Substitutions in a minibinder against a DUF6624 protein

The target is a DUF6624 domain-containing protein from Alphaproteobacteria, possibly a single domain of it: MAKAPSEELAELYRRTVEDQFARSHFSAVAEKSSWAADLPEPALAYAYYIIGSDVCSADAANMLWLKARLREHGWYTISKYGSSADLAAWILVQHADRDPAFQAEVLEMLEPLLIEKETQQKNYAYLYDRVAVNGNRPQRYGTQGRCISSKWEPREVEAPEELDARRAAVELEPEADYAARFTCPPA

The starting design is a 67-residue minibinder: MSSMRDWIKQVLQKQFGIPDEEVDKIFEELGADDSPEGVIEVFEYFAKKNGYKSEDVLKLLFYDFEF

Predicted complex (target, then binder):
């Protein structure tokens, strides 16, 4: 039996806070920033391993929980559950990299919802690219990347000369502005 | 490693400029603990005080993966 909507949403939000908390700590270690800025190299290496393990564990538990919810009632559409629930569920799917097939299933689920404004265009674009990158295919929106020589660069994109037009169509800022938001380790 | 309480202080400082001391006072006033539920309660307090409606508040707390 399905949980009551308010109780289920509270659990969704709890899991999303746990996701964001774990990833903020991983980011601090990866960037050697905030509380991790002055850690000696051995402590930093250990923290990276432990916190990375915590992120992986949260991703897995959240993915299994979310799969069951979506199987029971479908997507957390904005009109029925609110925009916060749509965003929170999307975050958990975006981080379900251990099951790319699940991410692809959700991507297909979200596509028809865009026309009805039941999910956000930006989030769809990010998930589209995550599925593409995980499948070793070019991205459409340039949202996924990596640090190369101390600069963040998107992984391969479709028709690069038209990238910013595709991004604007889903309300994403120009690629150059997005790339400038990242801080990469020195070369 | 920082706690969830420390984490939410950083979020609140970044989004609303709230000093750590003020956040700590609200944790005590609400009886909120160092848990997801506690940090959500405190975040909602400050977001509403800054004019955000309850249906929009958690969107401000949740943000896209940056890396």
């Amino acid at each position: 039996m399905a949980k009551a909507p308010s109780e289920e949403l509270a659990e969704l939000y709890r899991r999303t806070v746990e996701d964001q908390f774990a990833r903020s700590h991983f980011s601090a270690v990866a960037e050697k920033s905030s509380w991790a800025a002055d850690l000696p190299e051995p402590a930093l290496a250990y923290a990276y391993y432990i916190i990375g393990s915590d992120v992986c564990s949260a991703d897995a538990a959240n993915m299994l929980w979310l799969k069951a919810r979506l199987r029971e009632h479908g997507w957390y559409t904005i009109s029925k559950y609110g925009s916060s629930a749509d965003l929170a569920a999307w975050i958990l799917v975006q981080h379900a990299d251990r099951d790319p097939a699940f991410q692809a299933e959700v991507l297909e689920m979200l596509e028809p919802l865009l026309i009805e404004k039941e999910t956000q265009q930006k989030n769809y674009a990010y998930l589209y690219d995550r599925v593409a990158v995980n499948g070793n295919r070019p991205q459409r929106y340039g949202t996924q990347g990596r640090c190369i020589s101390s600069k963040w660069e998107p992984r391969e994109v479709e028709a690069p000369e038209e990238l910013d037009a595709r991004r604007a169509a889903v309300e994403l800022e120009p690629e150059a502005d997005y790339a400038a938001r990242f801080t990469c380790p020195p070369a | 490693m920082s706690s969830m309480r420390d984490w939410i202080k950083q979020v609140l400082q970044k989004q609303f400029g709230i000093p750590d001391e003020e956040v700590d006072k609200i944790f005590e006033e609400l009886g909120a603990d160092d848990s997801p539920e506690g940090v959500i309660e405190v975040f909602e307090y400050f977001a509403k005080k800054n004019g955000y409606k309850s249906e929009d508040v958690l969107k401000l707390l949740f943000y896209d993966f940056e890396f």

The site is mostly helical. The binder's N-terminal end lies near target F21, H25 and W35, its third helix meets target R14 and V17, and its fourth helix lies across target Y13, S84 and L87. All structures and binding outcomes here are computed, not measured. Substitutions are always in the binder, and each mutant is built on and compared with the baseline, the best design so far.

Binder F62 rests against target Y13, T16, V17, L87, A88 and I91. How would F62T change the interaction? It is predicted to weaken it. T62 reaches only target Q20 and I91, and binder K59 loses its backbone hydrogen bond to target S84. A small polar side chain probably cannot cover this largely nonpolar patch.

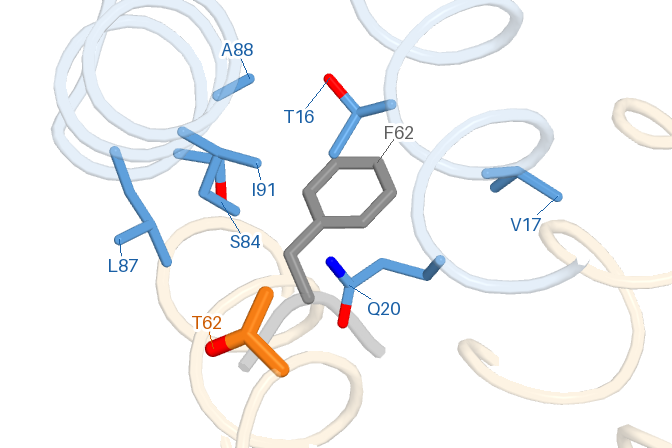
F62T near target T16, V17, L87 and I91, with the old side chain gray, the new one orange and the target's residues blue. Dashes in these pictures mark polar contacts in a single prediction; only those that persist from model to model count as bonds in the text.

Binder S3 grazes target F21, M4 lies against target V17, E18 and F21, L58 meets target Y13, and F62 covers its patch. Is S3V+M4I+L58T+F62V affinity-enhancing, affinity-reducing or neutral? Strongly affinity-reducing, by prediction. No reliable binding arrangement emerges. Every new residue branches at the beta carbon, which helices tend to disfavor, but the blame cannot be divided.

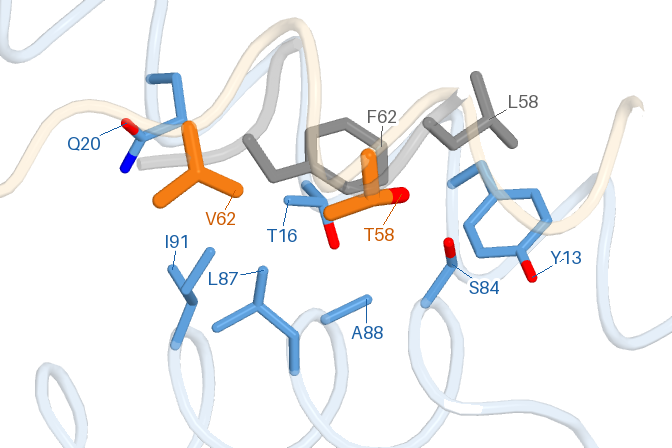
F62V and L58T near target Y13, T16, L87 and A88.

Binder Y63 brushes target Q20, and F67 has no lasting contact. Would Y63F+F67M be preferred over the baseline? No, the baseline is predicted to bind better. F63 makes no consistent contact. M67 reaches target F182 and binder E66 meets target W90, while binder M4 leaves target E18. These exchanges do not clearly explain the decline.

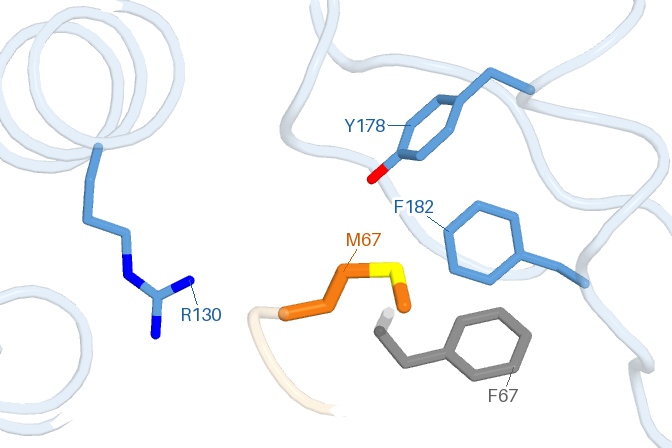
F67M near target R130, Y178 and F182, with the old binder laid onto the new pose.

Binder M4, in the first helix, touches target V17, E18 and F21. Does M4I alone strengthen, weaken or preserve binding? It weakens it greatly, by this estimate. The complex can no longer be placed with confidence. Both side chains are hydrophobic, so shape is the likelier cause: isoleucine's bulk near the backbone may crowd the helix or the interface. This substitution could by itself account for the earlier decline of S3V+M4I+L58T+F62V.

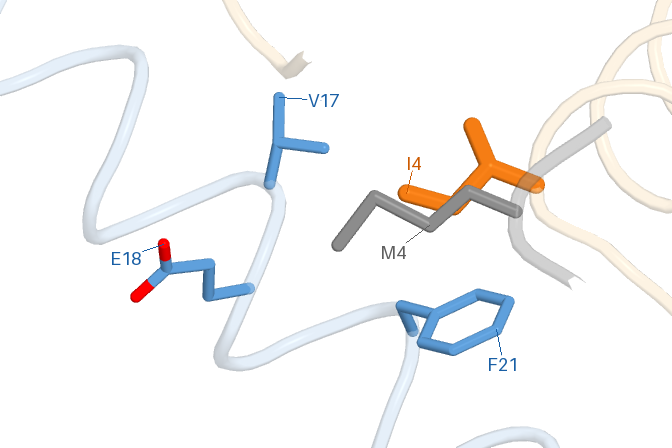
M4I near target V17, E18 and F21.

Binder D64, at the end of the fourth helix, makes no regular contact with the target. Is D64S likely to hurt the interaction? No, it is predicted to help. S64 only skims target Q20, but its neighbors rearrange: binder Y63 meets target L87 and binder F65 meets target T16 and V17, while F62 gives up target V17 and I91. Removing the charge may let the tail settle differently. This mutant becomes the baseline.

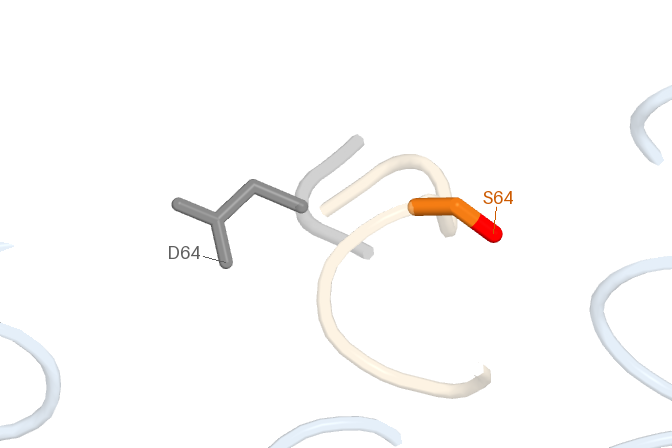
D64S, with the old binder laid onto the new pose and no target residue close enough to draw.

Binder F62 now touches target Y13, T16, L87 and A88, and Y63 leans on target L87 and hydrogen-bonds to target Q120. What would F62L+Y63S do to the interaction? It is expected to weaken it greatly. The binder shifts, L62 misses target Y13, S63 only grazes target L87, and binder F65 loses target T16, V17 and I91. The missing ring at 62 is a plausible cause, though the pair does not isolate it.

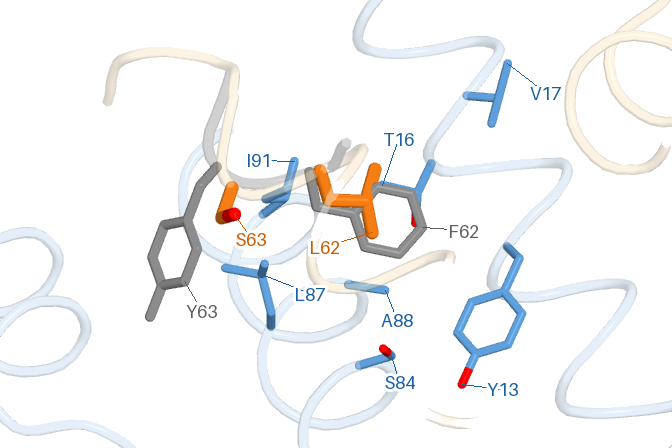
F62L and Y63S near target Y13, T16, L87 and A88.

Binder S2 hydrogen-bonds to target H25, M4 touches target F21, L58 touches target Y13, and F67 now lies against target W90, I91 and Y126. How should S2A+M4E+L58F+F67L be classified? As strongly affinity-reducing, in the prediction. No credible complex forms. A charge beside target F21 may be costly, but the lost hydroxyl at 2 and the altered bulk at 58 and 67 could also matter.

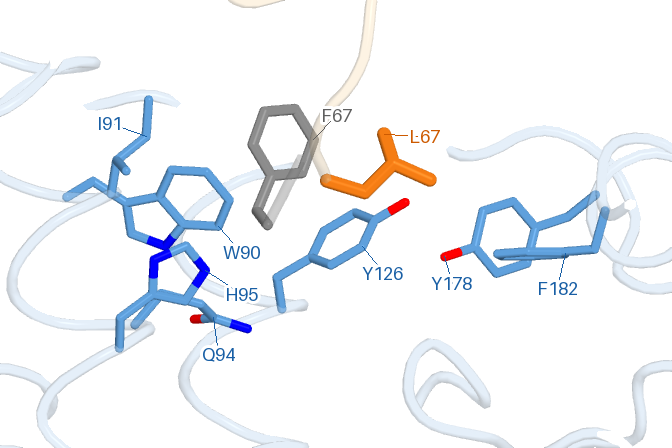
F67L near target W90, I91 and Y126.

With binder F67 against target W90, I91 and Y126, would F67Y engage the target better than the baseline? No, the prediction favors the baseline. Y67 keeps only target Y126. Binder F65 leaves target T16 and V17, and E66 loses its backbone hydrogen bond to target Q20, despite gains at binder E55 and F62. The added hydroxyl may draw the ring out of its nonpolar seat and disturb the tail.

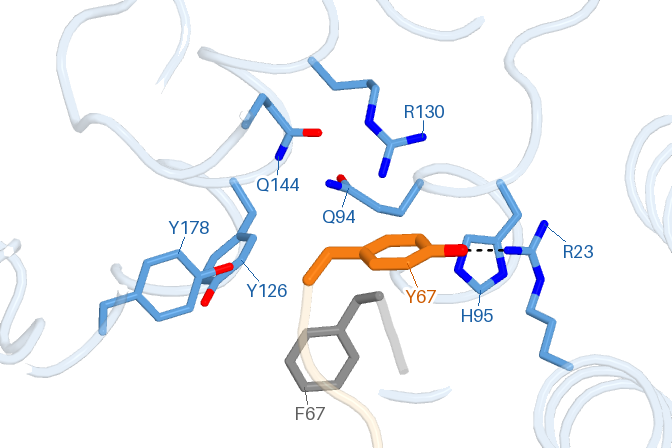
F67Y near target Q94, H95, Y126 and R130.

Binder I40, in the third helix, sits against target V17. What is the best estimate for I40G: stronger, weaker or preserved binding? Much weaker, by this estimate. No dependable pose is found. Glycine removes the hydrophobic side chain and tends to loosen helices, so both the contact and the fold behind it may suffer.

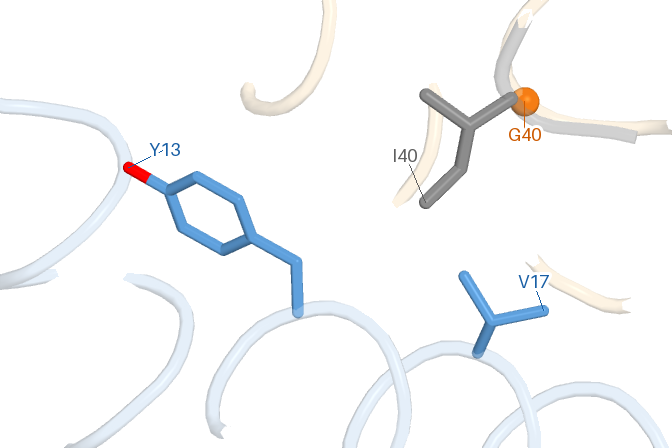
I40G near target Y13 and V17.

Binder M4 touches target F21, while W7 lies along target V17, Q20 and F21 and hydrogen-bonds to target S24. Binder E55 skims target S83 and S84, and L61 skims target V17. Is M4F+W7L+E55Y+L61Q likely to hurt? Yes, the predicted harm is large. The binder docks differently: F4 moves to the patch around target Y13 and A88, L7 meets target Y13, Y55 meets target I51, and Q61 grazes target E18. Losing tryptophan's broad ring and hydrogen bond may release the original pose, though W7L is not tested alone.

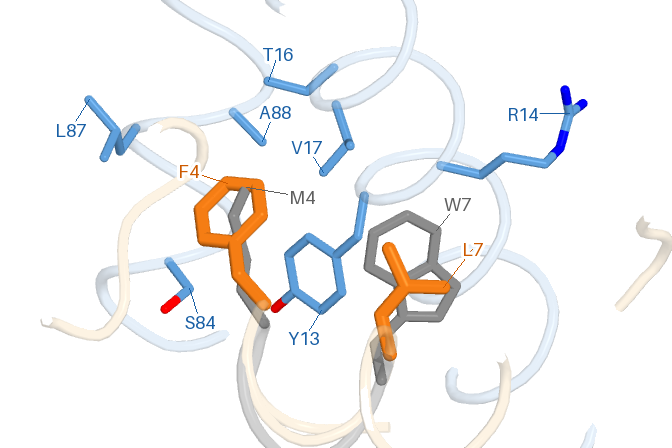
M4F and W7L near target Y13, T16, V17 and A88, with the old binder laid onto the new pose.

Binder S2 hydrogen-bonds to target H25 through both backbone and side chain, and E55 lightly touches target S83 and S84. How would S2I+E55D alter the interaction? It is predicted to strengthen it. I2 keeps the backbone bond and adds contact with target W35, while D55 remains marginal and binder F65 loses target T16, V17 and I91. Hydrophobic contact with the tryptophan is the likelier benefit, though neither substitution is isolated. Both enter the baseline.

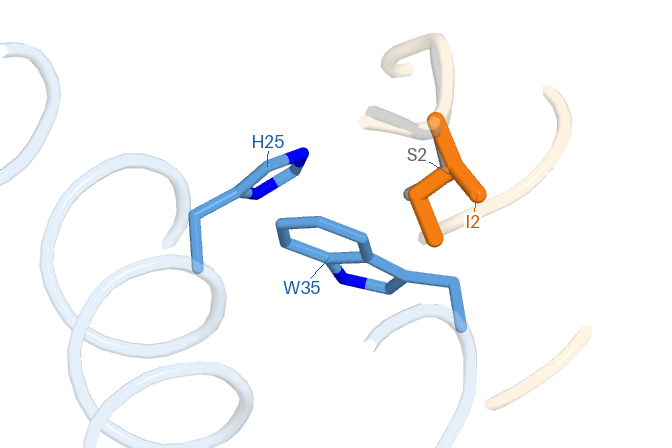
S2I near target H25 and W35.

Binder E37 forms a salt bridge with target R14. Does E37Q enhance affinity, reduce it or leave it alone? It is predicted to be about neutral. Q37 hydrogen-bonds to the same arginine, which binder I40 now also touches. A neutral polar partner seems sufficient here. The baseline keeps E37.

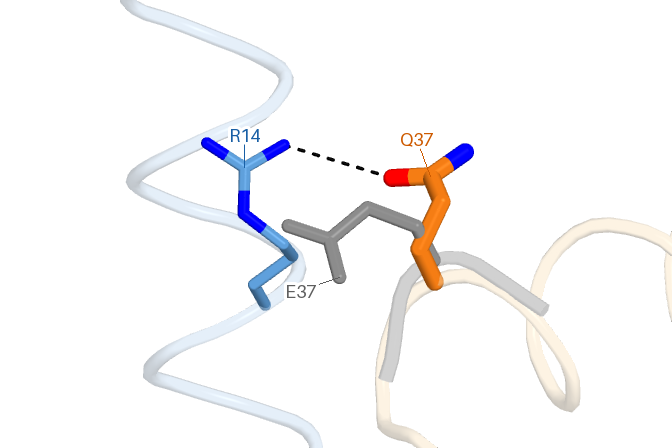
E37Q near target R14.

Binder M4 touches target E18 and F21, and P36 touches target R14, V17 and E18. Binder K59 lies against target S83, S84 and L87, with a backbone hydrogen bond to S84, and Y63 now has no persistent contact. Would M4F+P36A+K59E+Y63S be preferred over the baseline? Yes, it is predicted to bind better. F4 meets target F21, A36 keeps proline's contacts, and S63 brushes target L87. E59 keeps the backbone bond and adds hydrogen bonds to target S83 and Q120. Binder D56 also gains target G82 and the S83 backbone, and V39 reaches target V17.

The richer polar network may explain the gain, but credit belongs to the set, and all four are carried forward. M4F and Y63S each appeared in a poorer mutant earlier, so their companions may have been responsible there.

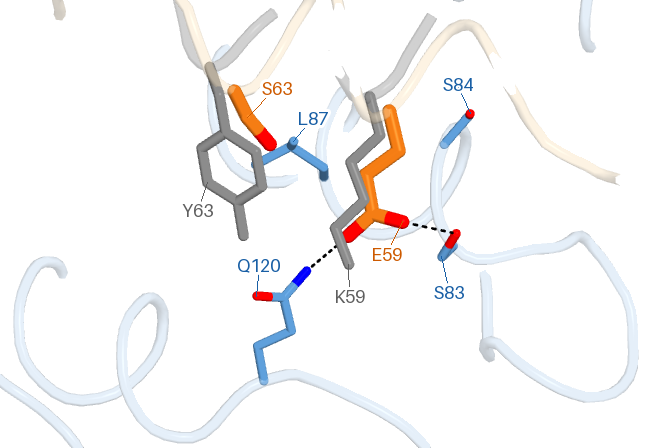
K59E and Y63S near target S83, S84, L87 and Q120.

Binder D56 nestles against target G82 and S84, hydrogen-bonding to the S83 and S84 backbone and the S84 side chain. The backbone of binder E66 bonds to target Q20. Does D56R+E66T strengthen, weaken or preserve binding? It weakens it, by this estimate. R56 only skims the target serines, and T66 loses regular contact. A short carboxylate can accept hydrogen bonds from backbone amides at a helix start, which arginine cannot, though the loss at 66 may contribute too.

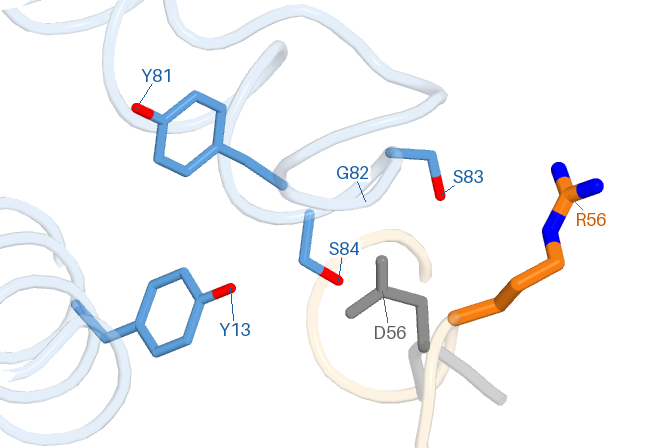
D56R near target G82, S83 and S84.

Binder I2 holds target H25 and W35, E59 bonds to target S83, S84 and Q120, F62 covers target Y13, T16, S84, L87 and A88, and E66 bonds to target Q20. Is I2V+E59D+F62I+E66S likely to be harmful? Yes, it is expected to hurt greatly. V2 and S66 retain their contacts, but D59 keeps only the backbone bond to target S84, I62 keeps only target Y13 and L87, and binder D56 loses much of its grip. Reduced reach at 59 and 62 is the likeliest reason.

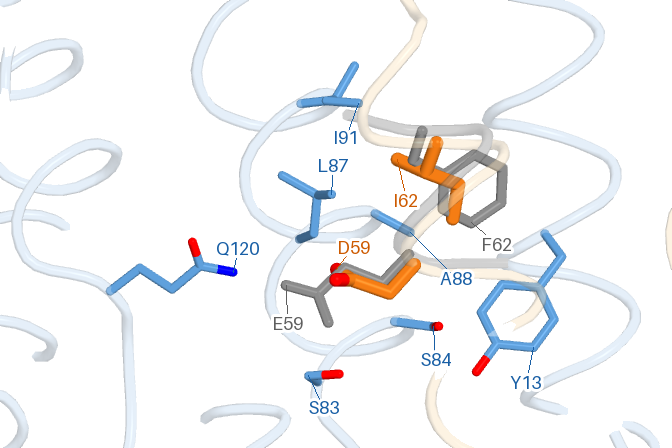
F62I and E59D near target Y13, S83, L87 and Q120.

Binder A36 sits snugly against target R14, V17 and E18. How would A36G affect the interaction? It is predicted to weaken it. G36 hardly reaches those residues, binder E37 loses its salt bridge to target R14, and binder D55 replaces D56 at target G82 and S83. The methyl group probably both fills a small space and steadies the helix.

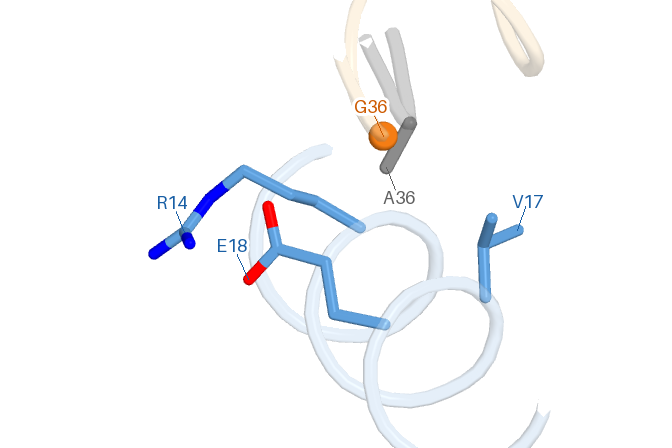
A36G near target R14, V17 and E18.

Binder F4 touches target F21, F62 covers the patch around target Y13 and L87, S63 grazes target L87, and F67 meets target Y126. Which class fits F4N+F62L+S63P+F67L? Strongly affinity-reducing, as modelled. No convincing pose remains. Three aromatic rings disappear and a proline enters a helix, and any of these could contribute.

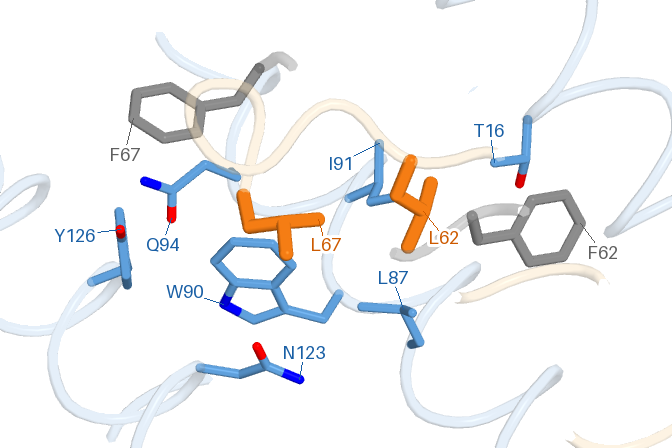
F62L and F67L near target T16, L87, W90 and Y126, with the mutant laid onto the earlier design's pose.

Binder M1 lies against target H25, W35 and I51, and F62 against target Y13, T16, S84, L87 and A88. Would M1I+F62M be preferred for engaging the target? No, the baseline is predicted to bind far better. I1 misses target I51, M62 misses target S84, and binder D55 again takes over contacts from D56. Methionine's reach at 1 and a rigid ring at 62 may both matter, though these modest contact changes do not fully explain so large a drop.

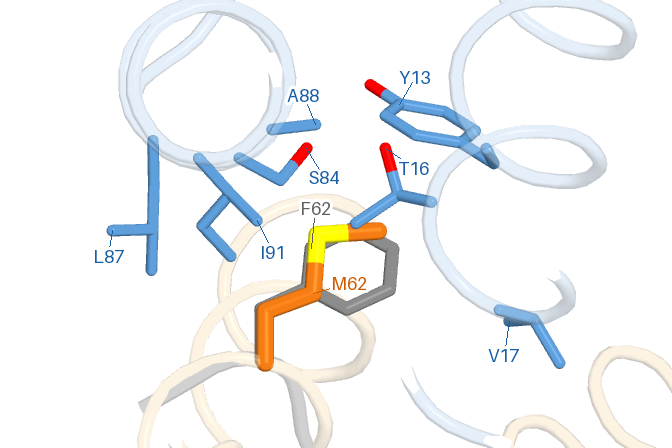
F62M near target Y13, T16, S84, L87 and A88.

The best design overall carries S2I+M4F+P36A+E55D+K59E+Y63S+D64S. It is predicted to bind far better than the start, with a confidently modelled interface: MISFRDWIKQVLQKQFGIPDEEVDKIFEELGADDSAEGVIEVFEYFAKKNGYKSDDVLELLFSSFEF

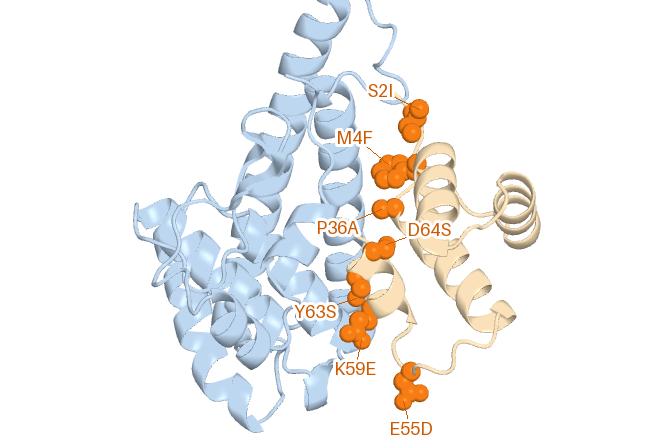
The whole final complex, with the target pale blue, the binder pale orange and side chains that differ from the start as orange spheres.

The predictions favor a broad hydrophobic interface with well-placed polar contacts. Phenylalanine at binder 62 covers target Y13, T16, L87 and A88, and every mutant replacing it fares worse, although only threonine is tried alone. At the N-terminal end, the favored design has M1 and a hydrophobic residue at 2 against target W35, methionine or phenylalanine at 4 against target F21, and W7 reaching target S24. Around target R14 and V17, the predictions favor alanine over glycine at binder 36, isoleucine at 40, and either glutamate or glutamine at 37.

Near target S83, S84 and Q120, the favored arrangement is a short acid at binder 56 and a longer one at 59, on evidence from combined substitutions. The tail is predicted to do better with serine than aspartate at 64, and with phenylalanine than tyrosine at 67. The clearest things to avoid, each predicted to weaken binding on its own, are isoleucine at 4, glycine at 36 or 40, threonine at 62 and tyrosine at 67.